The starting design is an 89-residue helical minibinder that lies across the strands, loops and a helix of its target, a WGR domain-containing protein from Pseudomonas. Every structure and binding effect described here is predicted by computation rather than measured.

Target sequence: MITTATSYLNLPYHARWERGRRFYELRIVVDLIGHTVAMRHWGIIGERAVGEVRTLICSDDACMKLIHRVCRQLHKRSYSPVYNGGIAQ

Starting design: SEEEKQELFSRIVQEAISAMAIFSLKELSDEKQAKKLLKKVRKFAKSLKAINPNYTADDLLEDWFVKQYADSDVDEVEKVLQKVLKLLN

Predicted starting complex, target first:
């Protein structure tokens, strides 16, 4: 039986980007119920995050698409990776 | 305390973003709708700057865009954002 769990991913995934005074962070983890959740939060460096989004991840494909979309969005807004999960992937 | 100020600030930013959630990407292609968004951005940013002097209208617009369009097509969102930023300045 093929599961829909994201056991095929190297979790947890951690990435952080910064641009000047701003930060953006993506974490993908398995929660207490066994669901894979992407947590994105952002704001001004050194301050409490002012925004967040939580997304349920239902497949490896959805996970990779999310990571690529976030990377692309932040690149277009001139964010630079500080820690993008390269070693932890 | 500084922690209480940061929590209050974050909460007010999130409330402002929620109030601005009525603007859709399609509507912002219309310059009149973009100007309506910017009027709200300037109003909220003025109030937020009273708590955090380093917070700008550009910051609020970006925090709103990041939240509102987290899962949207990157290229289309970026085009709209750049148009709105030009009107802000």

The binder's first helix rests against the target from Glu47 to Val50. On its fourth helix, Asp59, Glu62 and Asp63 form salt bridges with a cluster of target arginines (Arg19, Arg21 and Arg22), while Val66 meets target Tyr24 and Trp42. Further along, binder Asp71 pairs with target Arg40 and Arg69, and the fifth helix faces target Arg72, Gln73, Lys76 and Arg77.

Each mutant carries one mutation in the binder and is compared with the baseline, the best design up to that point.

What does p.Val74Thr do in the fifth helix?

Prediction: The mutant is a better predicted binder and becomes the baseline. Val74 lies against target Arg72, Gln73 and Lys76, whereas threonine only grazes Lys76. Binder Gln6 and Asp73 gain contacts with target Arg48 and Arg69, respectively, and binder Asp75 loses its salt bridge to target Arg72. A hydroxyl may suit these polar surroundings better than a methyl, though the contacts alone do not explain the gain.

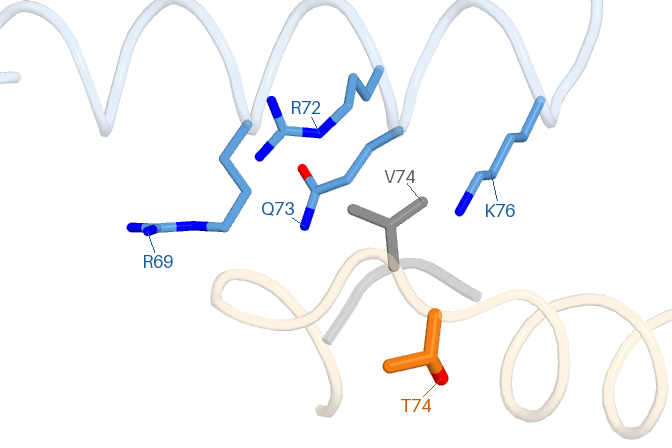
The p.Val74Thr site, with the old side chain gray, the new one orange, and target Arg69, Arg72, Gln73 and Lys76 blue. Only one of the repeated predictions is pictured each time, with dashes for its possible hydrogen bonds; the description keeps to bonds found in a majority of the models.

Does shortening an acid on the same helix, with p.Glu78Asp, matter?

Prediction: Binding is expected to stay about the same, so the baseline stands. Glu78 touches target Lys76 and Arg77 and forms a salt bridge with the latter. Aspartate bridges to both, and binder Asp75 regains target Arg72. Either length of acid seems to fit this basic patch.

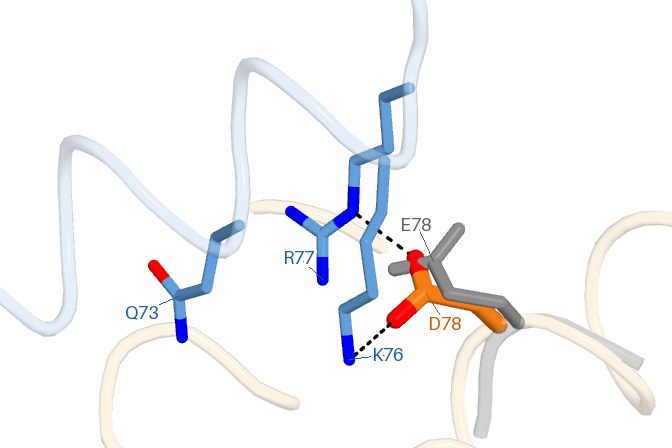
The p.Glu78Asp mutation beside target Gln73, Lys76 and Arg77.

What happens with p.Thr56Trp, in the loop before the fourth helix?

Prediction: This is a large predicted loss, and Thr56 stays. Old and new side chains both make only glancing contact with target Arg21, so the contacts offer no explanation. The bulky indole might disturb the loop that leads into the binding helix.

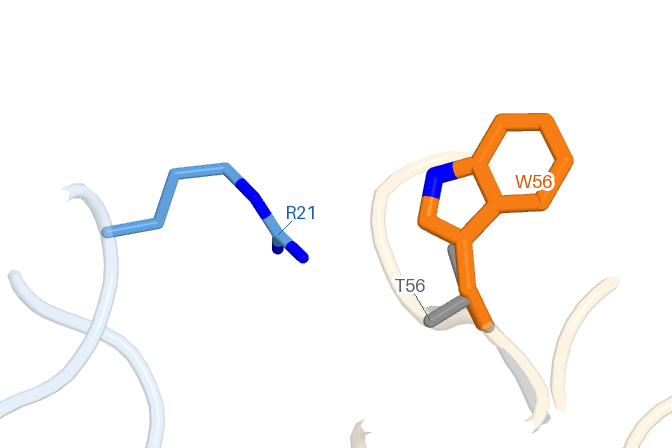
The p.Thr56Trp mutation near target Arg21.

How does p.Leu81Phe, further along the fifth helix, fare?

Prediction: There is no appreciable change in predicted binding, and the mutation is not kept. Neither leucine nor phenylalanine holds a steady contact with the target here, so the ring apparently has nothing to work against. Elsewhere, binder Gln6 no longer leans on target Arg48.

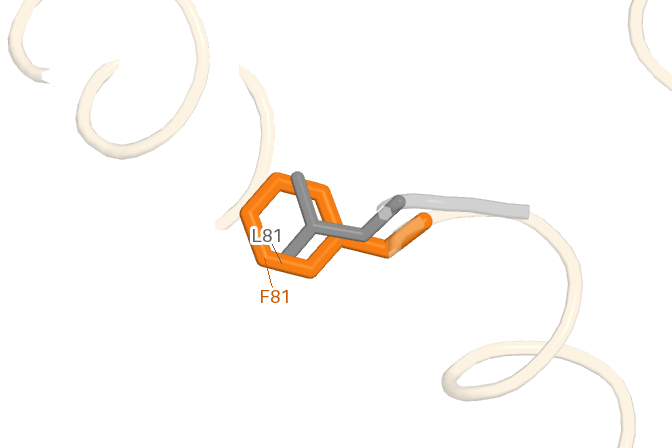
The p.Leu81Phe site, with no target residue near enough to draw.

What if p.Thr56Glu puts an acid in the loop?

Prediction: Modelled binding is about level, and the baseline is unchanged. Like threonine, glutamate merely brushes target Arg21, forming no salt bridge. An opposite charge nearby does not guarantee a pairing, although this position evidently tolerates glutamate far more readily than tryptophan.

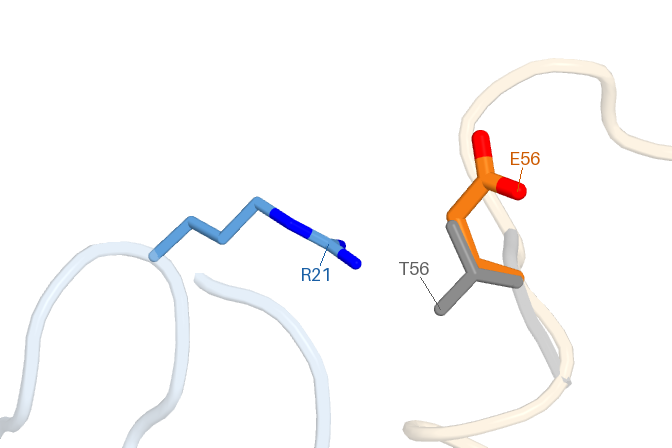
The p.Thr56Glu mutation near target Arg21.

What follows from p.Asp73Tyr, in the loop before the fifth helix?

Prediction: The mutant is predicted to bind worse and is set aside. Asp73 lies against target Arg69 and forms a salt bridge with target Arg72. Tyrosine trades these for contact with target Gln73, including a backbone hydrogen bond, while binder Tyr69 and Ala70 lose their own backbone bonds to that residue. Binder Val66 also parts from target Tyr24. New salt bridges from binder Glu62 and Asp75 apparently fail to make up for the lost charge and the rearrangement.

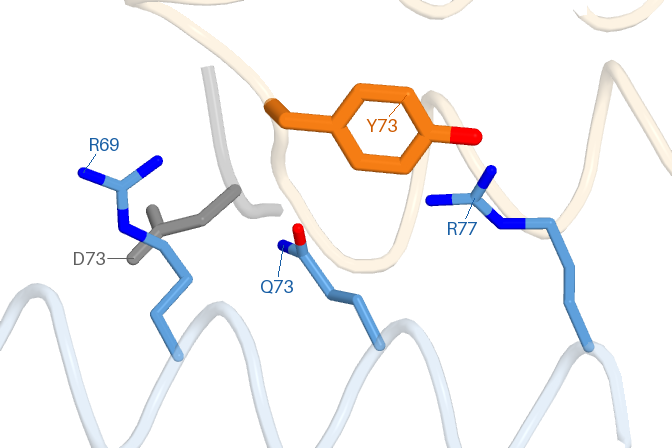
The p.Asp73Tyr mutation, with the old binder laid onto the new pose, beside target Arg69, Gln73 and Arg77.

How does the fourth helix respond to p.Val66Phe?

Prediction: The result is a predicted gain, and Phe66 joins Thr74 in the baseline. Valine reaches only target Tyr24 and Trp42. Phenylalanine keeps both and extends to target Gln73, Leu74 and Tyr79, suggesting that it fills a largely aromatic pocket that valine leaves partly empty. Nearby, binder Glu62 shifts a salt bridge from target Arg22 to Arg77. Target Gln73 gains contact with binder Phe65 but loses hydrogen bonds to the backbone of binder Ala70 and Ser72.

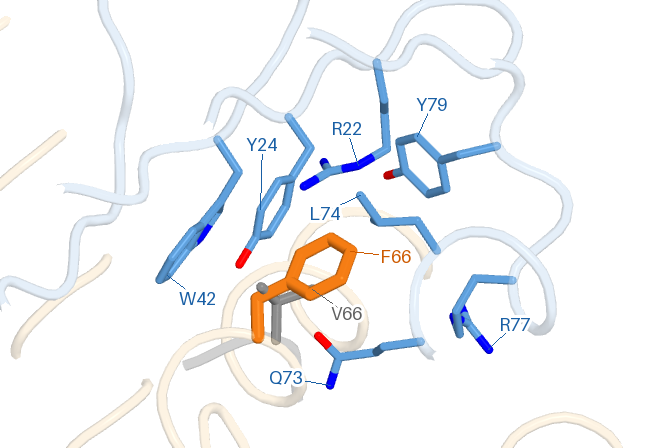
The p.Val66Phe mutation among target Tyr24, Trp42, Gln73, Leu74 and Tyr79.

What comes of swapping an acid for a hydrophobic residue in p.Glu78Ile?

Prediction: Computed binding hardly moves, so Glu78 remains. Its salt bridge to target Arg77 gives way to isoleucine resting against target Lys76 and Arg77. Lysine and arginine have long hydrocarbon stems, and contact with these may offset the missing charge pair.

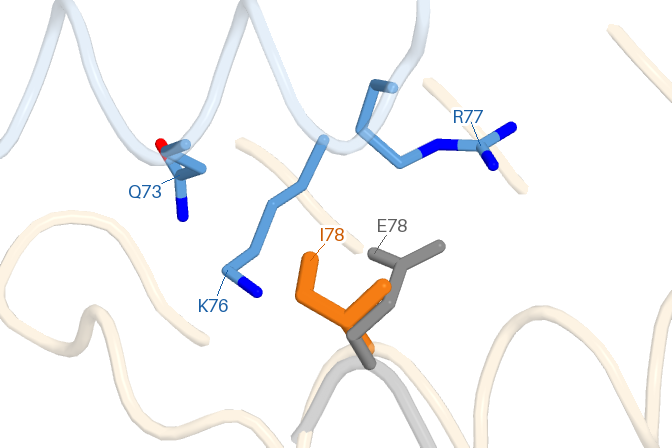
The p.Glu78Ile mutation beside target Gln73, Lys76 and Arg77.

What is the effect of neutralizing a loop acid with p.Asp71Asn?

Prediction: The mutant is expected to bind about as well as the baseline and is not carried forward. Aspartate's salt bridges to target Arg40 and Arg69 are replaced by a hydrogen bond to Arg40. A polar group of similar shape appears sufficient, perhaps because charge pairs exposed to water often contribute little.

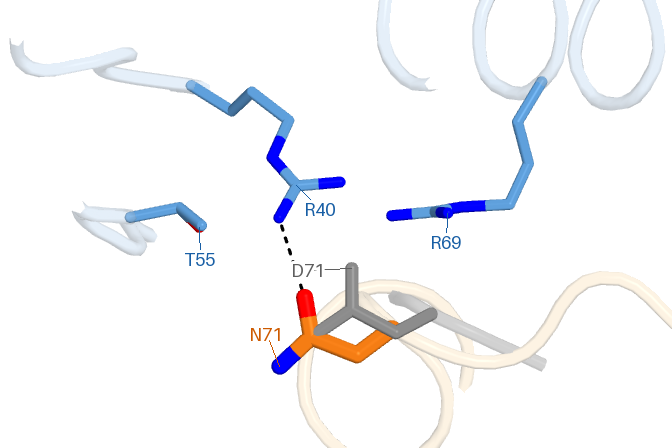
The p.Asp71Asn mutation with target Arg40, Thr55 and Arg69.

What does p.Phe66Glu do at the target's aromatic pocket?

Prediction: It makes a poorer predicted binder, and Phe66 is retained. Glutamate still meets target Tyr24 and Trp42 and adds a salt bridge to Arg77, but gives up Gln73, Leu74 and Tyr79. Meanwhile, binder Glu62 loses its bridge to target Arg77 and its contacts with Tyr79. The new bridge thus seems only to replace an existing one, and placing a charge among aromatic rings probably carries a cost.

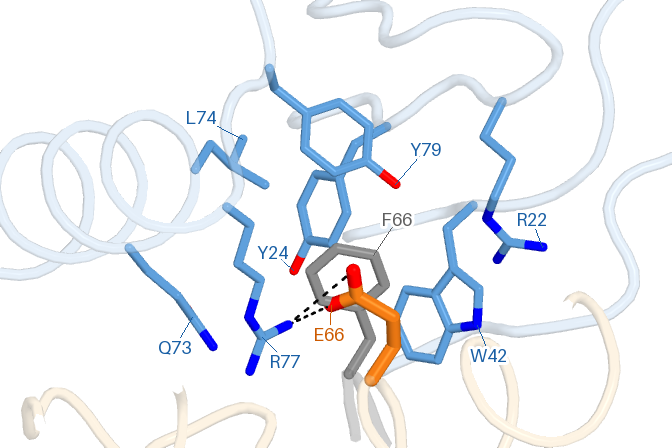
The p.Phe66Glu mutation among target Tyr24, Trp42, Arg77 and Tyr79.

How does the larger ring of p.Phe66Trp compare?

Prediction: The two are roughly tied in predicted binding, which leaves phenylalanine in place. Tryptophan keeps all of its target partners and also touches target Arg77, while binder Phe65 loses contact with target Gln73. The pocket seems to have room for the extra bulk without rewarding it.

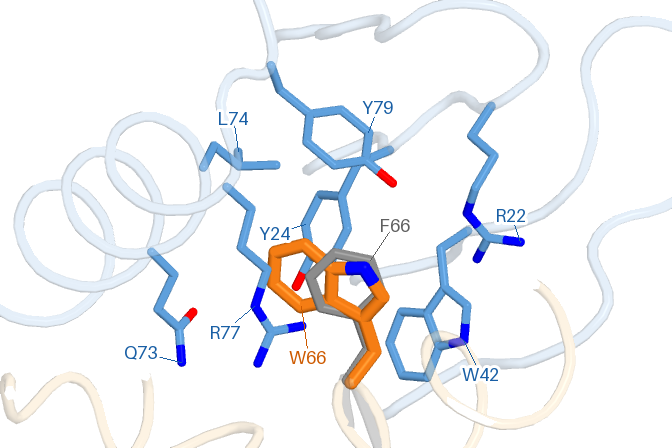
The p.Phe66Trp mutation among target Tyr24, Trp42, Gln73, Leu74, Arg77 and Tyr79.

And the flexible side chain of p.Phe66Met?

Prediction: Modelled binding is again similar, and the baseline holds. Methionine retains target Tyr24, Trp42 and Tyr79 but not Gln73 or Leu74, and binder Glu62 moves a salt bridge from target Arg77 back to Arg22. A ring appears unnecessary if a nonpolar side chain reaches far enough into the pocket.

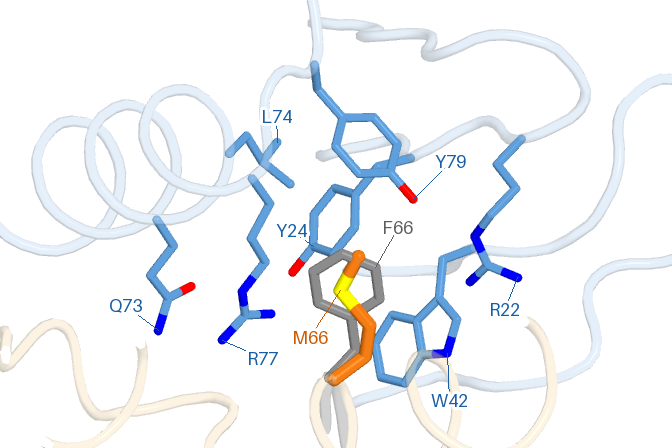
The p.Phe66Met mutation among target Arg22, Tyr24, Trp42 and Tyr79.

Does removing a hydroxyl from the fourth helix, with p.Tyr69Phe, change anything?

Prediction: Little changes in computed binding, so tyrosine stays. Binder Tyr69 has a backbone hydrogen bond to target Gln73, whereas phenylalanine makes only faint contact with that residue. Neither the hydroxyl nor that bond looks decisive.

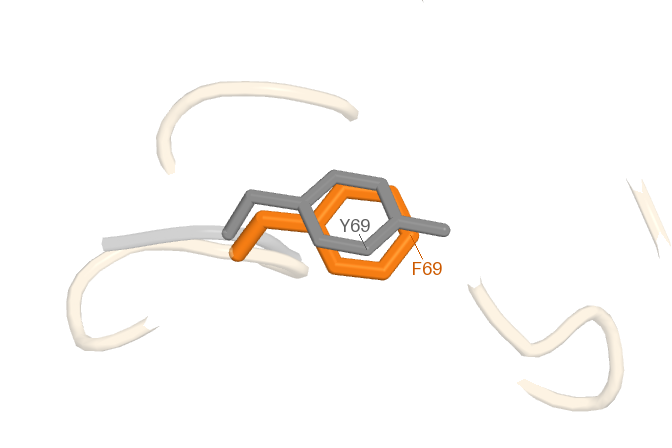
The p.Tyr69Phe site, with no target residue near enough to draw.

What about adding a hydroxyl, with p.Phe66Tyr?

Prediction: The mutation is about neutral for predicted binding and is not adopted. Tyrosine stays against target Tyr24, Trp42 and Gln73, loses Leu74, and forms hydrogen bonds to Arg77 and Tyr79. These bonds may do no more than repay the cost of taking the hydroxyl out of water.

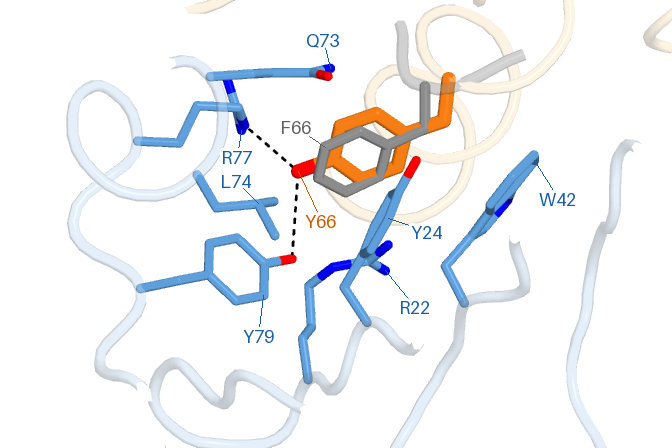
The p.Phe66Tyr mutation among target Tyr24, Trp42, Gln73, Arg77 and Tyr79.

What does p.Asp59Pro do early in the fourth helix?

Prediction: The mutant is predicted to bind far worse, so Asp59 is kept. Aspartate forms salt bridges with target Arg21 and Arg22. With proline, the binder cannot be placed reliably on the target, so its contacts are unknown. Proline removes the charge, lacks an amide hydrogen and constrains the backbone, and this mutant cannot separate those effects.

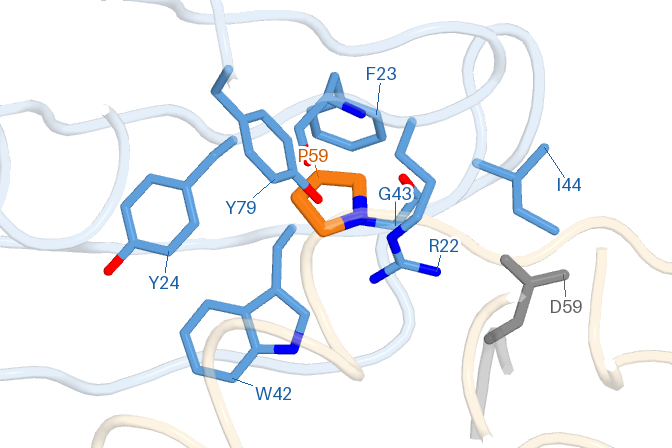
The p.Asp59Pro mutant laid onto the earlier design's pose, near target Arg22, Tyr24, Trp42 and Ile44.

How does an amide serve in place of the acid in p.Glu78Gln?

Prediction: Expected binding is essentially unchanged, as is the baseline. Glutamine gives up the salt bridge to target Arg77, instead lying against target Lys76 and hydrogen bonding to its backbone. Together with aspartate and isoleucine, this suggests a position with several comparable ways to meet the target.

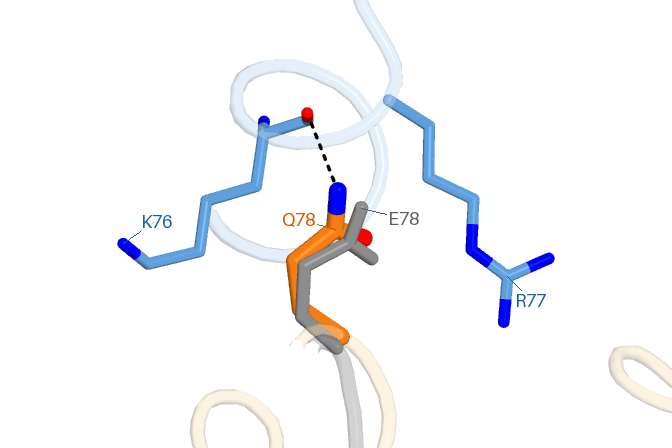
The p.Glu78Gln mutation beside target Lys76 and Arg77.

How does p.Leu81Phe fare on the baseline that carries Phe66?

Prediction: Here it is predicted to bind better, and it becomes the baseline. Leu81 now touches target Arg77, and phenylalanine does too, possibly offering the arginine a broader, aromatic face. Binder Val13, Glu62 and Asp63 gain contacts with target Val50, Arg22 and Trp42, respectively, while binder Gln14 and Phe65 lose some. The same shifts accompany the neutral p.Glu78Gln, so they are unlikely to explain the gain alone. Since only position 66 distinguishes this mutant from the earlier p.Leu81Phe, the benefit seems to depend on that residue.

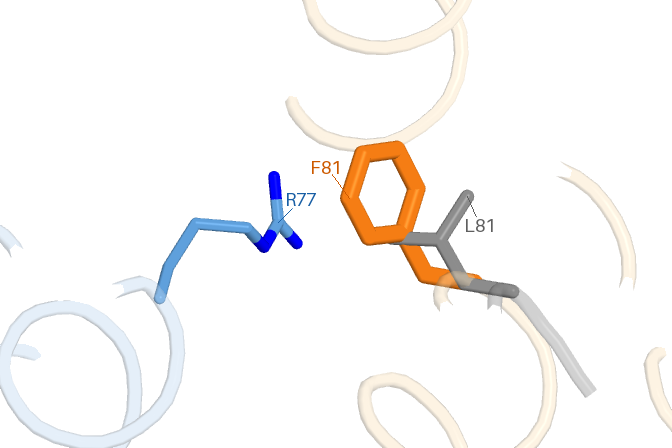
The p.Leu81Phe mutation beside target Arg77.

The best design overall combines p.Val66Phe, p.Val74Thr and p.Leu81Phe. It is a far better predicted binder than the starting design, and its interface is modelled with confidence.

Final design: SEEEKQELFSRIVQEAISAMAIFSLKELSDEKQAKKLLKKVRKFAKSLKAINPNYTADDLLEDWFFKQYADSDTDEVEKVFQKVLKLLN

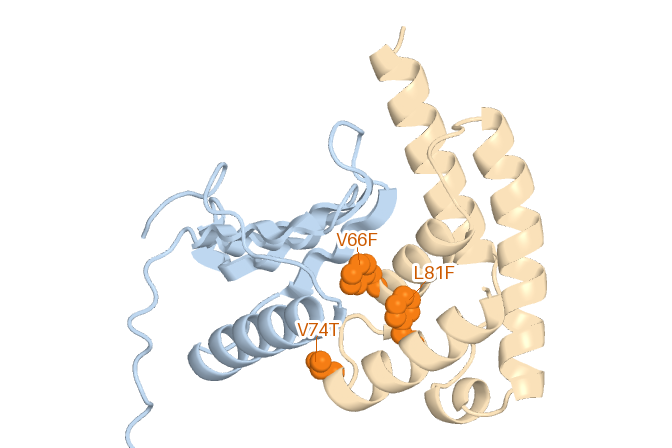
The whole final complex, with the target pale blue, the binder pale orange, and side chains that differ from the start as orange spheres.

Against this target, the predictions favor a hydrophobic center flanked by acids. Binder position 66 does best with a large, uncharged side chain that spans target Tyr24, Trp42 and Tyr79: phenylalanine, tryptophan, tyrosine and methionine serve about equally. With Phe66 present, phenylalanine is favored at binder position 81, against target Arg77. Threonine is preferred to valine at binder position 74, beside the target's polar helix.

Around that center, binder Asp59, Glu62 and Asp63 pair with the target's arginine cluster, and the first helix covers target Glu47 to Val50, although of these binder positions only 59 is tested. Binder positions 69, 71 and 78 tolerate the replacements tried. The predictions argue against valine or glutamate at binder position 66 and tyrosine in place of Asp73, and most strongly against tryptophan at 56 and proline at 59.